# Minibinder variants against a Streptomyces enoyl-CoA hydratase

The target was an enoyl-CoA hydratase from Streptomyces, a member of an enzyme family known for adding water across double bonds in acyl-CoA substrates.

Target sequence: MSTDPVRIVRHPDGVVELRLDDPGRGNALDLTTAEALRDRAFEVAADPGGAVLLRAPGGSFCVGGDLRSFTGRGAQTGAYVHAVASAAHTAIQALYELPVPLVTAVSGAAAGGGIGLALVGDIVLAARSARFRLAYTAIGLTPDCGASWFLPRLVGPRRAADLILTNRVLTGDDAERWGLVSRCVDDGELDETAHRTATGLAAGATDALRAAKGLLRAGAGDDLRRHLAEEARSIAALADGREAQDRMASFLAPKSVS

The site spanned several loops, strands and helices of the target. It combined a nonpolar patch (Val63, Leu67, Ala109, Ile139), glycine-containing loops around Gly24 and Gly59, and several arginines, including Arg68, Arg128, Arg131 and Arg133. The starting design, a 79-residue minibinder, faced it mainly with helices 1 and 2.

Starting design: SPWASREDADEAVELLFEMMDAFMETMHRLENSDDEDDAEENEEKREEAHEIYDEFMEAYANGDDPDDLRDLLDEMRAI

Co-folded model of the target and the binder:
Amino acid sequence: MSTDPVRIVRHPDGVVELRLDDPGRGNALDLTTAEALRDRAFEVAADPGGAVLLRAPGGSFCVGGDLRSFTGRGAQTGAYVHAVASAAHTAIQALYELPVPLVTAVSGAAAGGGIGLALVGDIVLAARSARFRLAYTAIGLTPDCGASWFLPRLVGPRRAADLILTNRVLTGDDAERWGLVSRCVDDGELDETAHRTATGLAAGATDALRAAKGLLRAGAGDDLRRHLAEEARSIAALADGREAQDRMASFLAPKSVS
Amino acid sequence: SPWASREDADEAVELLFEMMDAFMETMHRLENSDDEDDAEENEEKREEAHEIYDEFMEAYANGDDPDDLRDLLDEMRAI
């Protein structure tokens, strides 16, 4: 029987699901799991379909670094943690750079490195019972997996400091209110809502969605003048394309009576 | 969510964080235990802590009743 902690499921509706599938360990990141995540992220990036869905069955998203693997290593602890972080960070980069929309569905715990993995999505959905905790400084470590980069950009520097320095637990409802996640939904509706969101993106105007995501990523570091130039170039290129012309024509056509 | 109610799901996730904390506190205490006469007993306790942690994580993944999860947390804290 397969013991692969990270799986790819390719759905017929154009959604490619990246599944954290080690629920008995809370999808904890040891070296094996982090390398599997990296390898599956590369595999998804090579053939991402129309949209990607990142989710985890079994009640938690990702509890962060594997606490069992961090104990008992003596002087080799730093080297081991660095290897885990390097593999996980490679996966984060690949997921962040996906050319299609990425939807992340978070239920249960997202802690430590699991925070960064949750936040890499373009659209992040959380169950109301979801809980977010950085936890790094409680065990004498510092944030990784992009957490110190994502948090101030998503919630502002004061809330980011609160989360990182105090390790307070943030609920799914508060995560939505703070802007950490896109939406908070009832627990029983999370899987359906996440899949429906990804399906809608996969069925949408794929060229336009890919370009729009590109503009969002480019704008993170650019000044407004340079960014306006990129927007103008992109919208003009898309307007010349067959997809946009067909959709505009379809939108303007009289509604058929069939 | 493997739990039927929002209340149970909330409780289960809180217990998960408590177990993670209890495991690290227990392992830290046992690693910093100083009496060489206790070394074999502390090794047995570290193994027990790992076993209880693994049992908790499996029970959590299976959607077990929060009362059962709390019993395992109590066992960890008793080490």
């Amino acid at each position: 029987m397969s013991t692969d902690p990270v799986r790819i499921v390719r759905h017929p509706d154009g959604v490619v699901e990246l599944r954290l599938d080690d629920p008995g360990r809370g999808n904890a990141l040891d070296l094996t799991t982090a390398e599997a995540l990296r390898d599956r992220a590369f595999e998804v990036a090579a053939d991402p379909g129309g949209a990607v869905l990142l989710r985890a069955p079994g009640g938690s998203f990702c509890v962060g670094g594997d606490l069992r693997s961090f104990t008992g290593r003596g002087a080799q602890t730093g080297a081991y943690v660095h290897a885990v972080a390097s593999a996980a960070h490679t996966a984060i980069q690949a997921l962040y750079e996906l050319p299609v929309p990425l939807v992340t569905a978070v239920s249960g715990a997202a802690a430590g490195g699991g925070i960064g993995l949750a936040l890499v999505g373009d659209i992040v959905l959380a169950a109301r019972s979801a809980r977010f905790r950085l936890a790094y400084t409680a065990i004498g470590l510092t944030p990784d997996c992009g957490a110190s980069w994502f948090l101030p950009r998503l919630v502002g520097p004061r809330r980011a400091a609160d989360l990182i320095l105090t390790n307070r637990v943030l609920t799914g409802d508060d995560a939505e209110r703070w802007g950490l996640v896109s939406r908070c939904v009832d627990d029983g509706e999370l899987d359906e809502t996440a899949h429906r969101t990804a399906t809608g993106l996969a069925a949408g105007a794929t060229d336009a969605l890919r370009a729009a995501k590109g503009l969002l990523r480019a704008g993170a570091g650019d000044d407004l003048r340079r960014h306006l130039a990129e927007e103008a170039r992109s919208i003009a290129a898309l307007a010349d394309g067959r997809e946009a012309q067909d959709r505009m024509a379809s939108f303007l056509a009289p509604k058929s009576v069939s | 969510s493997p739990w039927a109610s929002r209340e149970d799901a909330d409780e289960a996730v809180e217990l998960l964080f408590e177990m993670m904390d209890a495991f690290m506190e227990t392992m830290h205490r046992l690693e910093n235990s100083d009496d060489e006469d206790d070394a074999e007993e502390n090794e047995e306790k570290r193994e027990e802590a790992h076993e209880i942690y693994d049992e908790f994580m499996e029970a959590y993944a299976n959607g077990d009743d929060p009362d059962d999860l709390r019993d395992l947390l109590d066992e960890m804290r008793a080490i």

All structures and outcomes here were computed, not measured, with each effect judged at the interface of a predicted complex. Each variant was built on the current lead, meaning the best design up to that point, and compared with it.

## Y53P

Binder Tyr53, in helix 2, rested against target Arg68. Changing it to proline left predicted affinity about the same, and the starting design remained the current lead.

Pro53 only grazed Arg68. Elsewhere, binder Met20 and Phe23 lost touch with target Leu67, and binder Met27 with target Thr71. New contacts included a backbone hydrogen bond between binder His50 and target Arg68. Proline usually strains a helix, but these gains and losses may have balanced out.

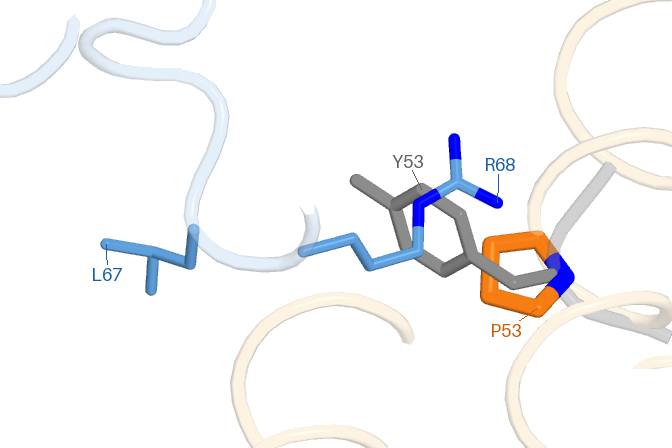
Y53P beside target Leu67 and Arg68, with the old side chain in gray, the new one in orange and target residues in blue. These views use one predicted model apiece and draw its polar contacts as dashes; some don't hold up in repeat predictions, and the text doesn't count them.

## M27Q

Binder Met27, in helix 1, touched target Thr71. The variant with glutamine here was predicted to bind about as well as the current lead and was not kept.

Gln27 still reached Thr71. Glutamine is close to methionine in length, and a contact with a small polar residue probably had little need of a nonpolar side chain.

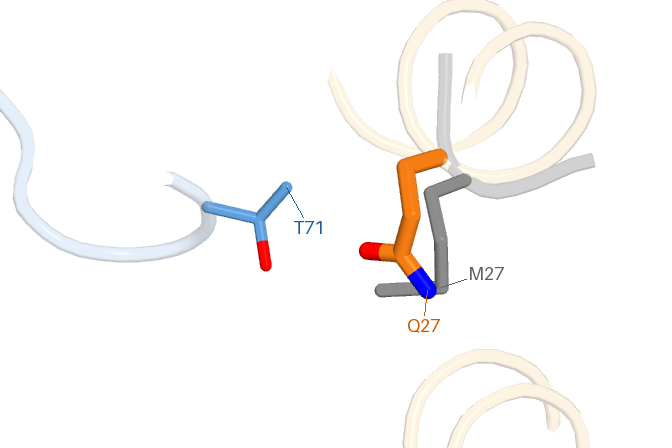
M27Q with target Thr71.

## F17P/Y60M

Binder Phe17, in helix 1, lay across target Ala109, Ala111, Arg131, Arg133 and Val169. Binder Tyr60, in helix 2, sat against target Gly59 and hydrogen-bonded to its backbone and to Ser60. One would expect this variant to bind far more weakly than the current lead, and it was dropped.

The complex could not be modelled reliably, so there were no new contacts to read. Proline removed a broad aromatic surface and may have bent helix 1, while methionine lacked tyrosine's hydroxyl. Either change could have been responsible.

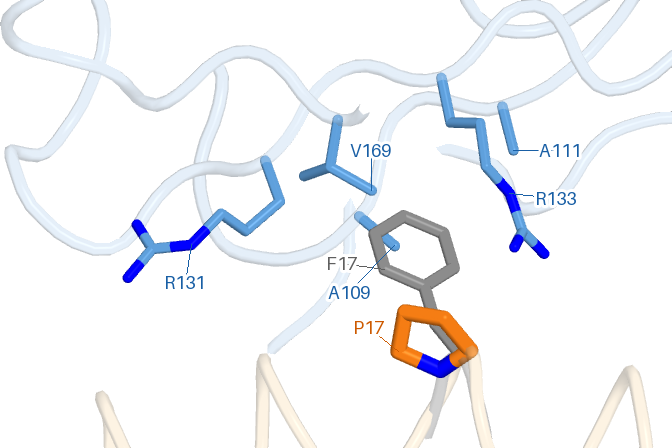
F17P, laid onto the earlier design's pose, with target Ala109, Ala111, Arg131, Arg133 and Val169.

## V13L/D54W

Binder Val13, in helix 1, nestled against target Gly108, Ala109 and Arg131. Binder Asp54, in helix 2, formed a salt bridge with target Arg68. Together, the changes lowered predicted affinity sharply and were discarded.

No dependable binding position emerged. Tryptophan put a bulky neutral ring where a carboxylate had paired with arginine. Leucine branches farther from the backbone than valine and may have fitted the strand surface poorly. The two effects could not be separated.

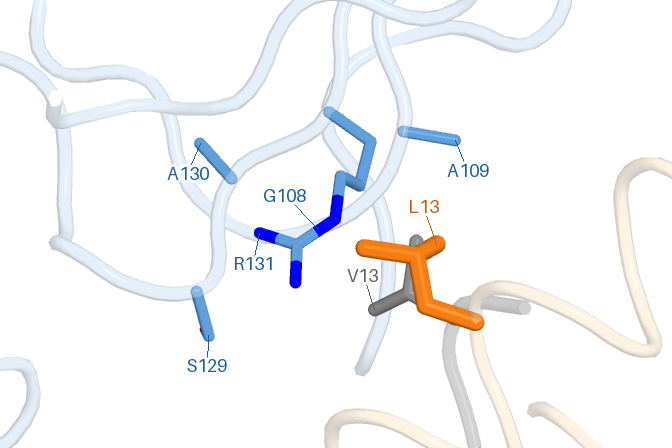
V13L with target Gly108, Ala109, Ser129, Ala130 and Arg131.

## M20Q

Binder Met20, in helix 1, contacted target Val63 and Leu67. The glutamine variant was predicted to bind worse, so the current lead stood.

Gln20 kept Leu67 but lost Val63, while binder Trp3 picked up target Gly59. The same swap had been tolerated at binder position 27, opposite a threonine. Here the partners were hydrocarbon side chains, which probably gave the amide nothing in return for shedding its water.

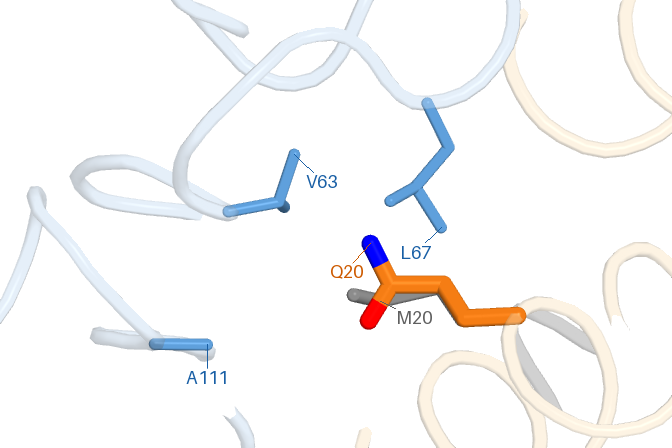
M20Q with target Val63, Leu67 and Ala111.

## Y60W

This variant changed only binder Tyr60, which hydrogen-bonded to the target loop at Gly59 and Ser60. With tryptophan there, the design would be expected to bind far more weakly than the current lead, and it was set aside.

Its placement on the target was too uncertain to assign contacts. A likely explanation is that the larger indole could not fit so close to the loop's backbone.

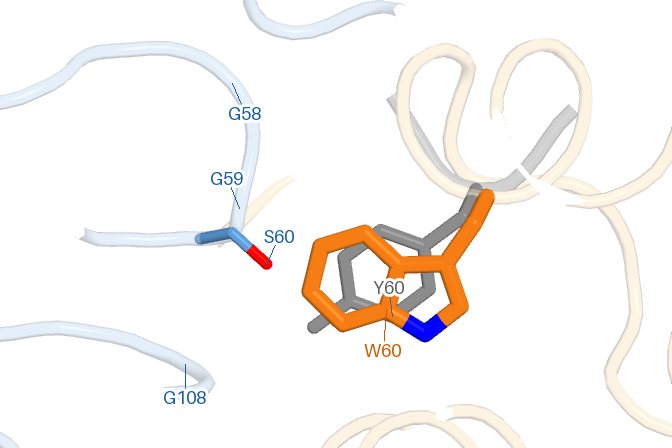
Y60W with target Gly58, Gly59, Ser60 and Gly108.

## D10N/L16F

Both changes fell in helix 1, where binder Asp10 formed a salt bridge with target Arg131 and binder Leu16 lightly brushed target Ser60, Val63 and Ala109. The pair caused a large drop in predicted affinity and was not carried forward.

The modelling gave no trustworthy complex. Asparagine kept aspartate's shape but removed the charge that paired with Arg131, and phenylalanine may have crowded the interface. Neither was tested alone.

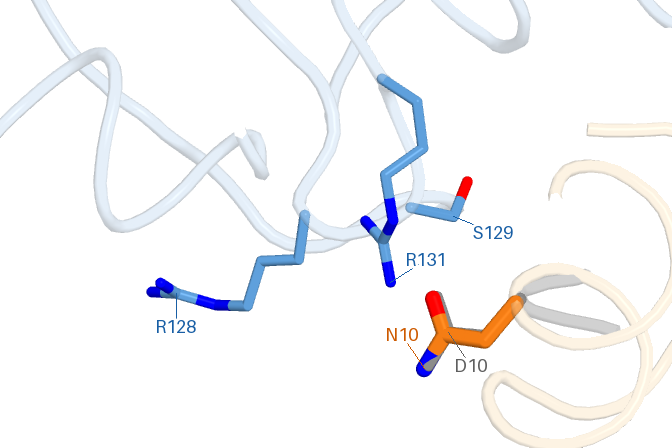
D10N with target Arg128, Ser129 and Arg131.

## H50L

Binder His50, in helix 2, leaned on target Arg68. The leucine variant was predicted to bind better and became the current lead.

Leu50 touched the same residue, so the contacts alone did not explain the gain. Leucine may have suited the hydrocarbon stretch of the arginine side chain better than a polar imidazole did, and it also favors helix formation.

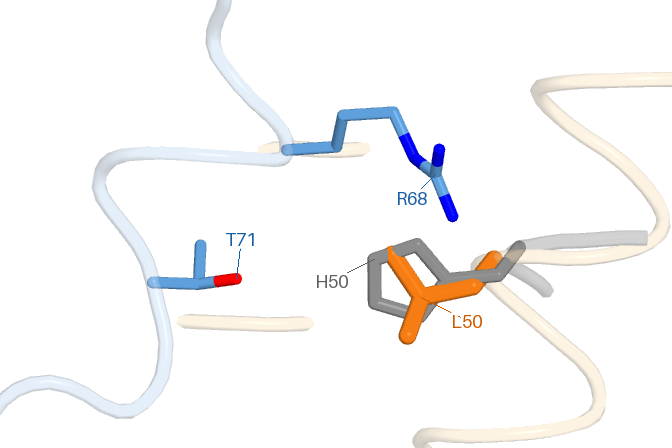
H50L with target Arg68 and Thr71.

## D21Y

Binder Asp21, in helix 1, formed a salt bridge with target Arg133. One would expect the tyrosine variant to bind more weakly than the current lead, and it was not kept.

Tyr21 reached target Ala138 instead, and binder Trp3 met target Gly59. These additions apparently did not make up for the lost charge pair.

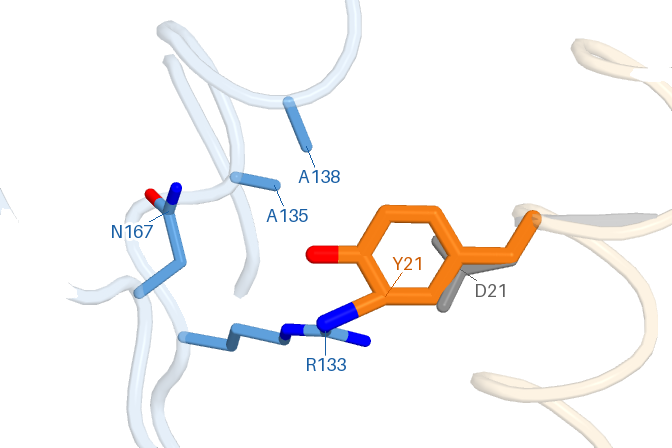
D21Y with target Arg133, Ala135, Ala138 and Asn167.

## D10E/V13I

Binder Asp10 paired with target Arg131, and binder Val13, a turn along helix 1, touched target Gly108, Ala109 and Arg131. Lengthening both side chains raised predicted affinity, and this variant, which retained H50L, became the current lead.

Glu10 kept the salt bridge and also lay against target Ser129 and Arg131. Ile13 kept valine's partners, and binder Trp3 contacted target Gly59. Unlike the earlier asparagine and leucine, these residues preserved the charge at position 10 and the beta branch at position 13. The extra length may have tightened the fit, though neither change could be credited alone.

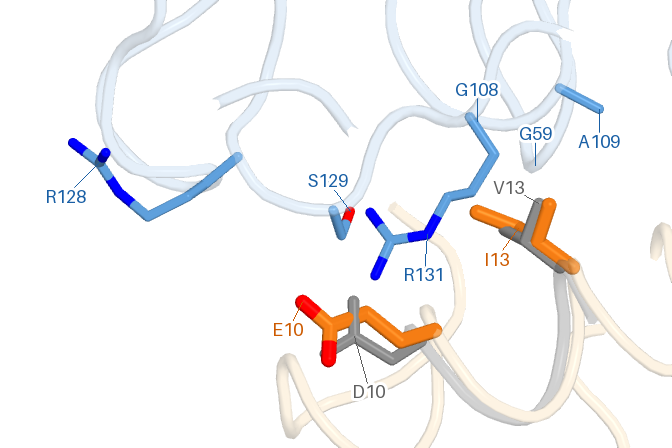
V13I and D10E with target Gly59, Gly108, Ala109, Arg128, Ser129 and Arg131.

## M24L/A61L

Binder Met24, in helix 1, contacted target Leu67 and Ile139, and binder Ala61, in helix 2, touched target Pro23. The variant with leucine at both positions was predicted to bind far worse and was dropped.

No reliable arrangement of the complex was found. Leu61 may have been too large for the space beside Pro23, or Leu24 may have lacked methionine's reach and flexibility.

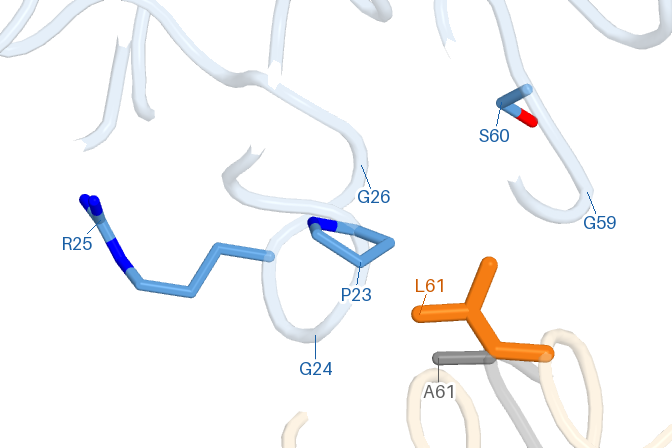
A61L with target Pro23, Gly24, Arg25, Gly26, Gly59 and Ser60.

## Y60H/A61G

In the current lead, binder Tyr60 lay against target Gly59 and hydrogen-bonded to its backbone, while binder Ala61 touched target Pro23. With both residues made smaller, the variant would be expected to bind more tightly, and it took over as the current lead.

His60 stayed against Gly59 without the hydrogen bond, and Gly61 only skimmed the nearby target loops. Binder Glu58 gained a backbone-to-backbone hydrogen bond with target Gly24, binder Met57 reached target Val63, and binder Arg6 lost a contact with target Ser129. Less bulk may have let helix 2 settle closer, consistent with the poor predictions for variants carrying Trp60 or Leu61. The gain could be assigned only to the pair.

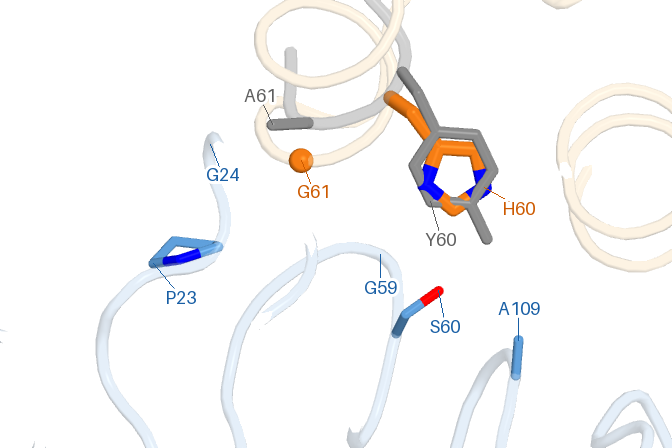
Y60H and A61G with target Pro23, Gly24, Gly59, Ser60 and Ala109.

## E14D

Binder Glu14, in helix 1, had no consistent contact with the target. Shortening it to aspartate left predicted affinity essentially unchanged, and the current lead stood.

Asp14 came only marginally into contact with target Arg131. Keeping the charge at this peripheral position probably altered little.

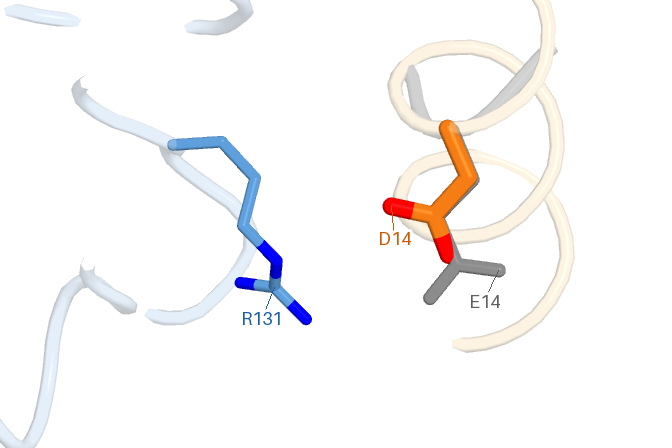
E14D with target Arg131.

## R6E

Binder Arg6, in helix 1, lay against target Arg128, placing like charges together. The glutamate variant was predicted to bind about the same and was not adopted.

Glu6 contacted target Asp187 and hydrogen-bonded to its backbone, but sat near the negative charges of both Asp186 and Asp187. Binder Tyr53 also gained contact with target Arg68. The reversal seems to have traded one repulsion for another.

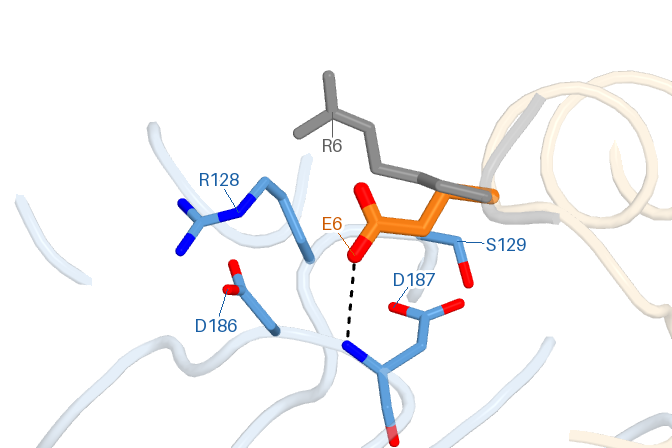
R6E with target Arg128, Ser129, Asp186 and Asp187.

## L16F/M27I

In helix 1 of the current lead, binder Leu16 just brushed target Ser60, Val63 and Ala109, and binder Met27 grazed target Thr71. One would expect this variant to bind more weakly, and it was discarded.

Phe16 pressed against Val63 and Ala109, and Ile27 against Thr71, but binder Met20 lost Val63. The ring may have displaced a more useful contact. Both variants containing L16F fared worse in the predictions, though each included a second change.

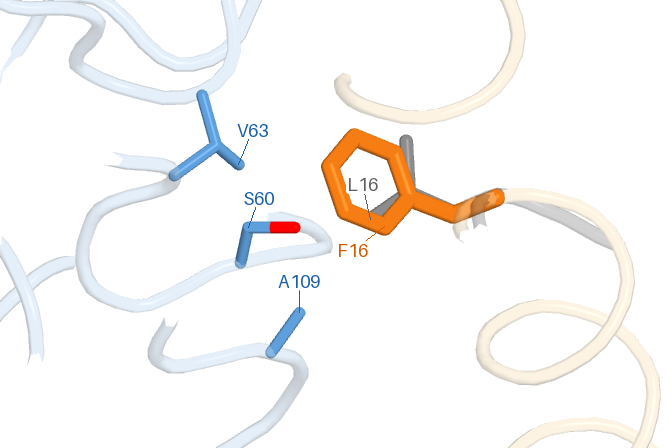
L16F with target Ser60, Val63 and Ala109.

## R6E/E44R

This variant reversed the charges of binder Arg6, next to target Arg128, and binder Glu44, a helix 2 residue with no lasting target contact. Predicted affinity stayed about level, and the current lead was retained.

Glu6 touched Arg128 and again hydrogen-bonded to the backbone of target Asp187, close to the acidic side chains there. Arg44 stayed clear of the target, which probably explains why the result resembled R6E alone.

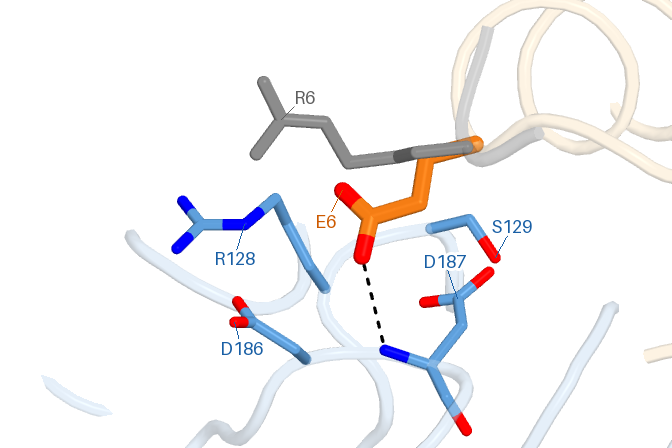
R6E with target Arg128, Ser129, Asp186 and Asp187.

## Final design

The best design overall carried D10E/V13I/H50L/Y60H/A61G. It was predicted to bind far better than the starting design, and its interface was modelled with confidence.

Final sequence: SPWASREDAEEAIELLFEMMDAFMETMHRLENSDDEDDAEENEEKREEALEIYDEFMEAHGNGDDPDDLRDLLDEMRAI

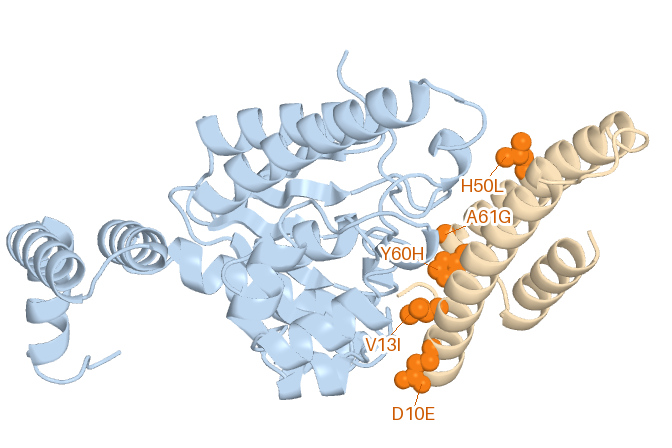
The whole final complex, with the target in pale blue, the binder in pale orange and side chains that differ from the start as orange spheres.

## What this target wants from a binder

The predictions favored acidic residues facing the target's arginines: binder Glu10 with Arg131, Asp21 with Arg133 and Asp54 with Arg68. Every variant that removed one of these charges fared worse, although only position 21 was tested alone.

They also favored a nonpolar face on binder helix 1. Beta-branched Ile13 and aromatic Phe17 covered the target surface around Ala109, while Met20, Phe23 and Met24 gathered around target Leu67. Of these, Met20 had the most direct support. On helix 2, leucine was preferred to histidine at position 50 beside target Arg68, and the compact His60/Gly61 pair suited the target loops at Gly24 and Gly59.

The predictions argued against glutamine at binder position 20, tyrosine at 21 and tryptophan at 60. Paired changes also cast doubt on phenylalanine at 16, proline at 17 and added bulk at 54 or 61. The individual changes at positions 6, 14, 27 and 53 made little predicted difference, nor did adding a charge reversal at 44.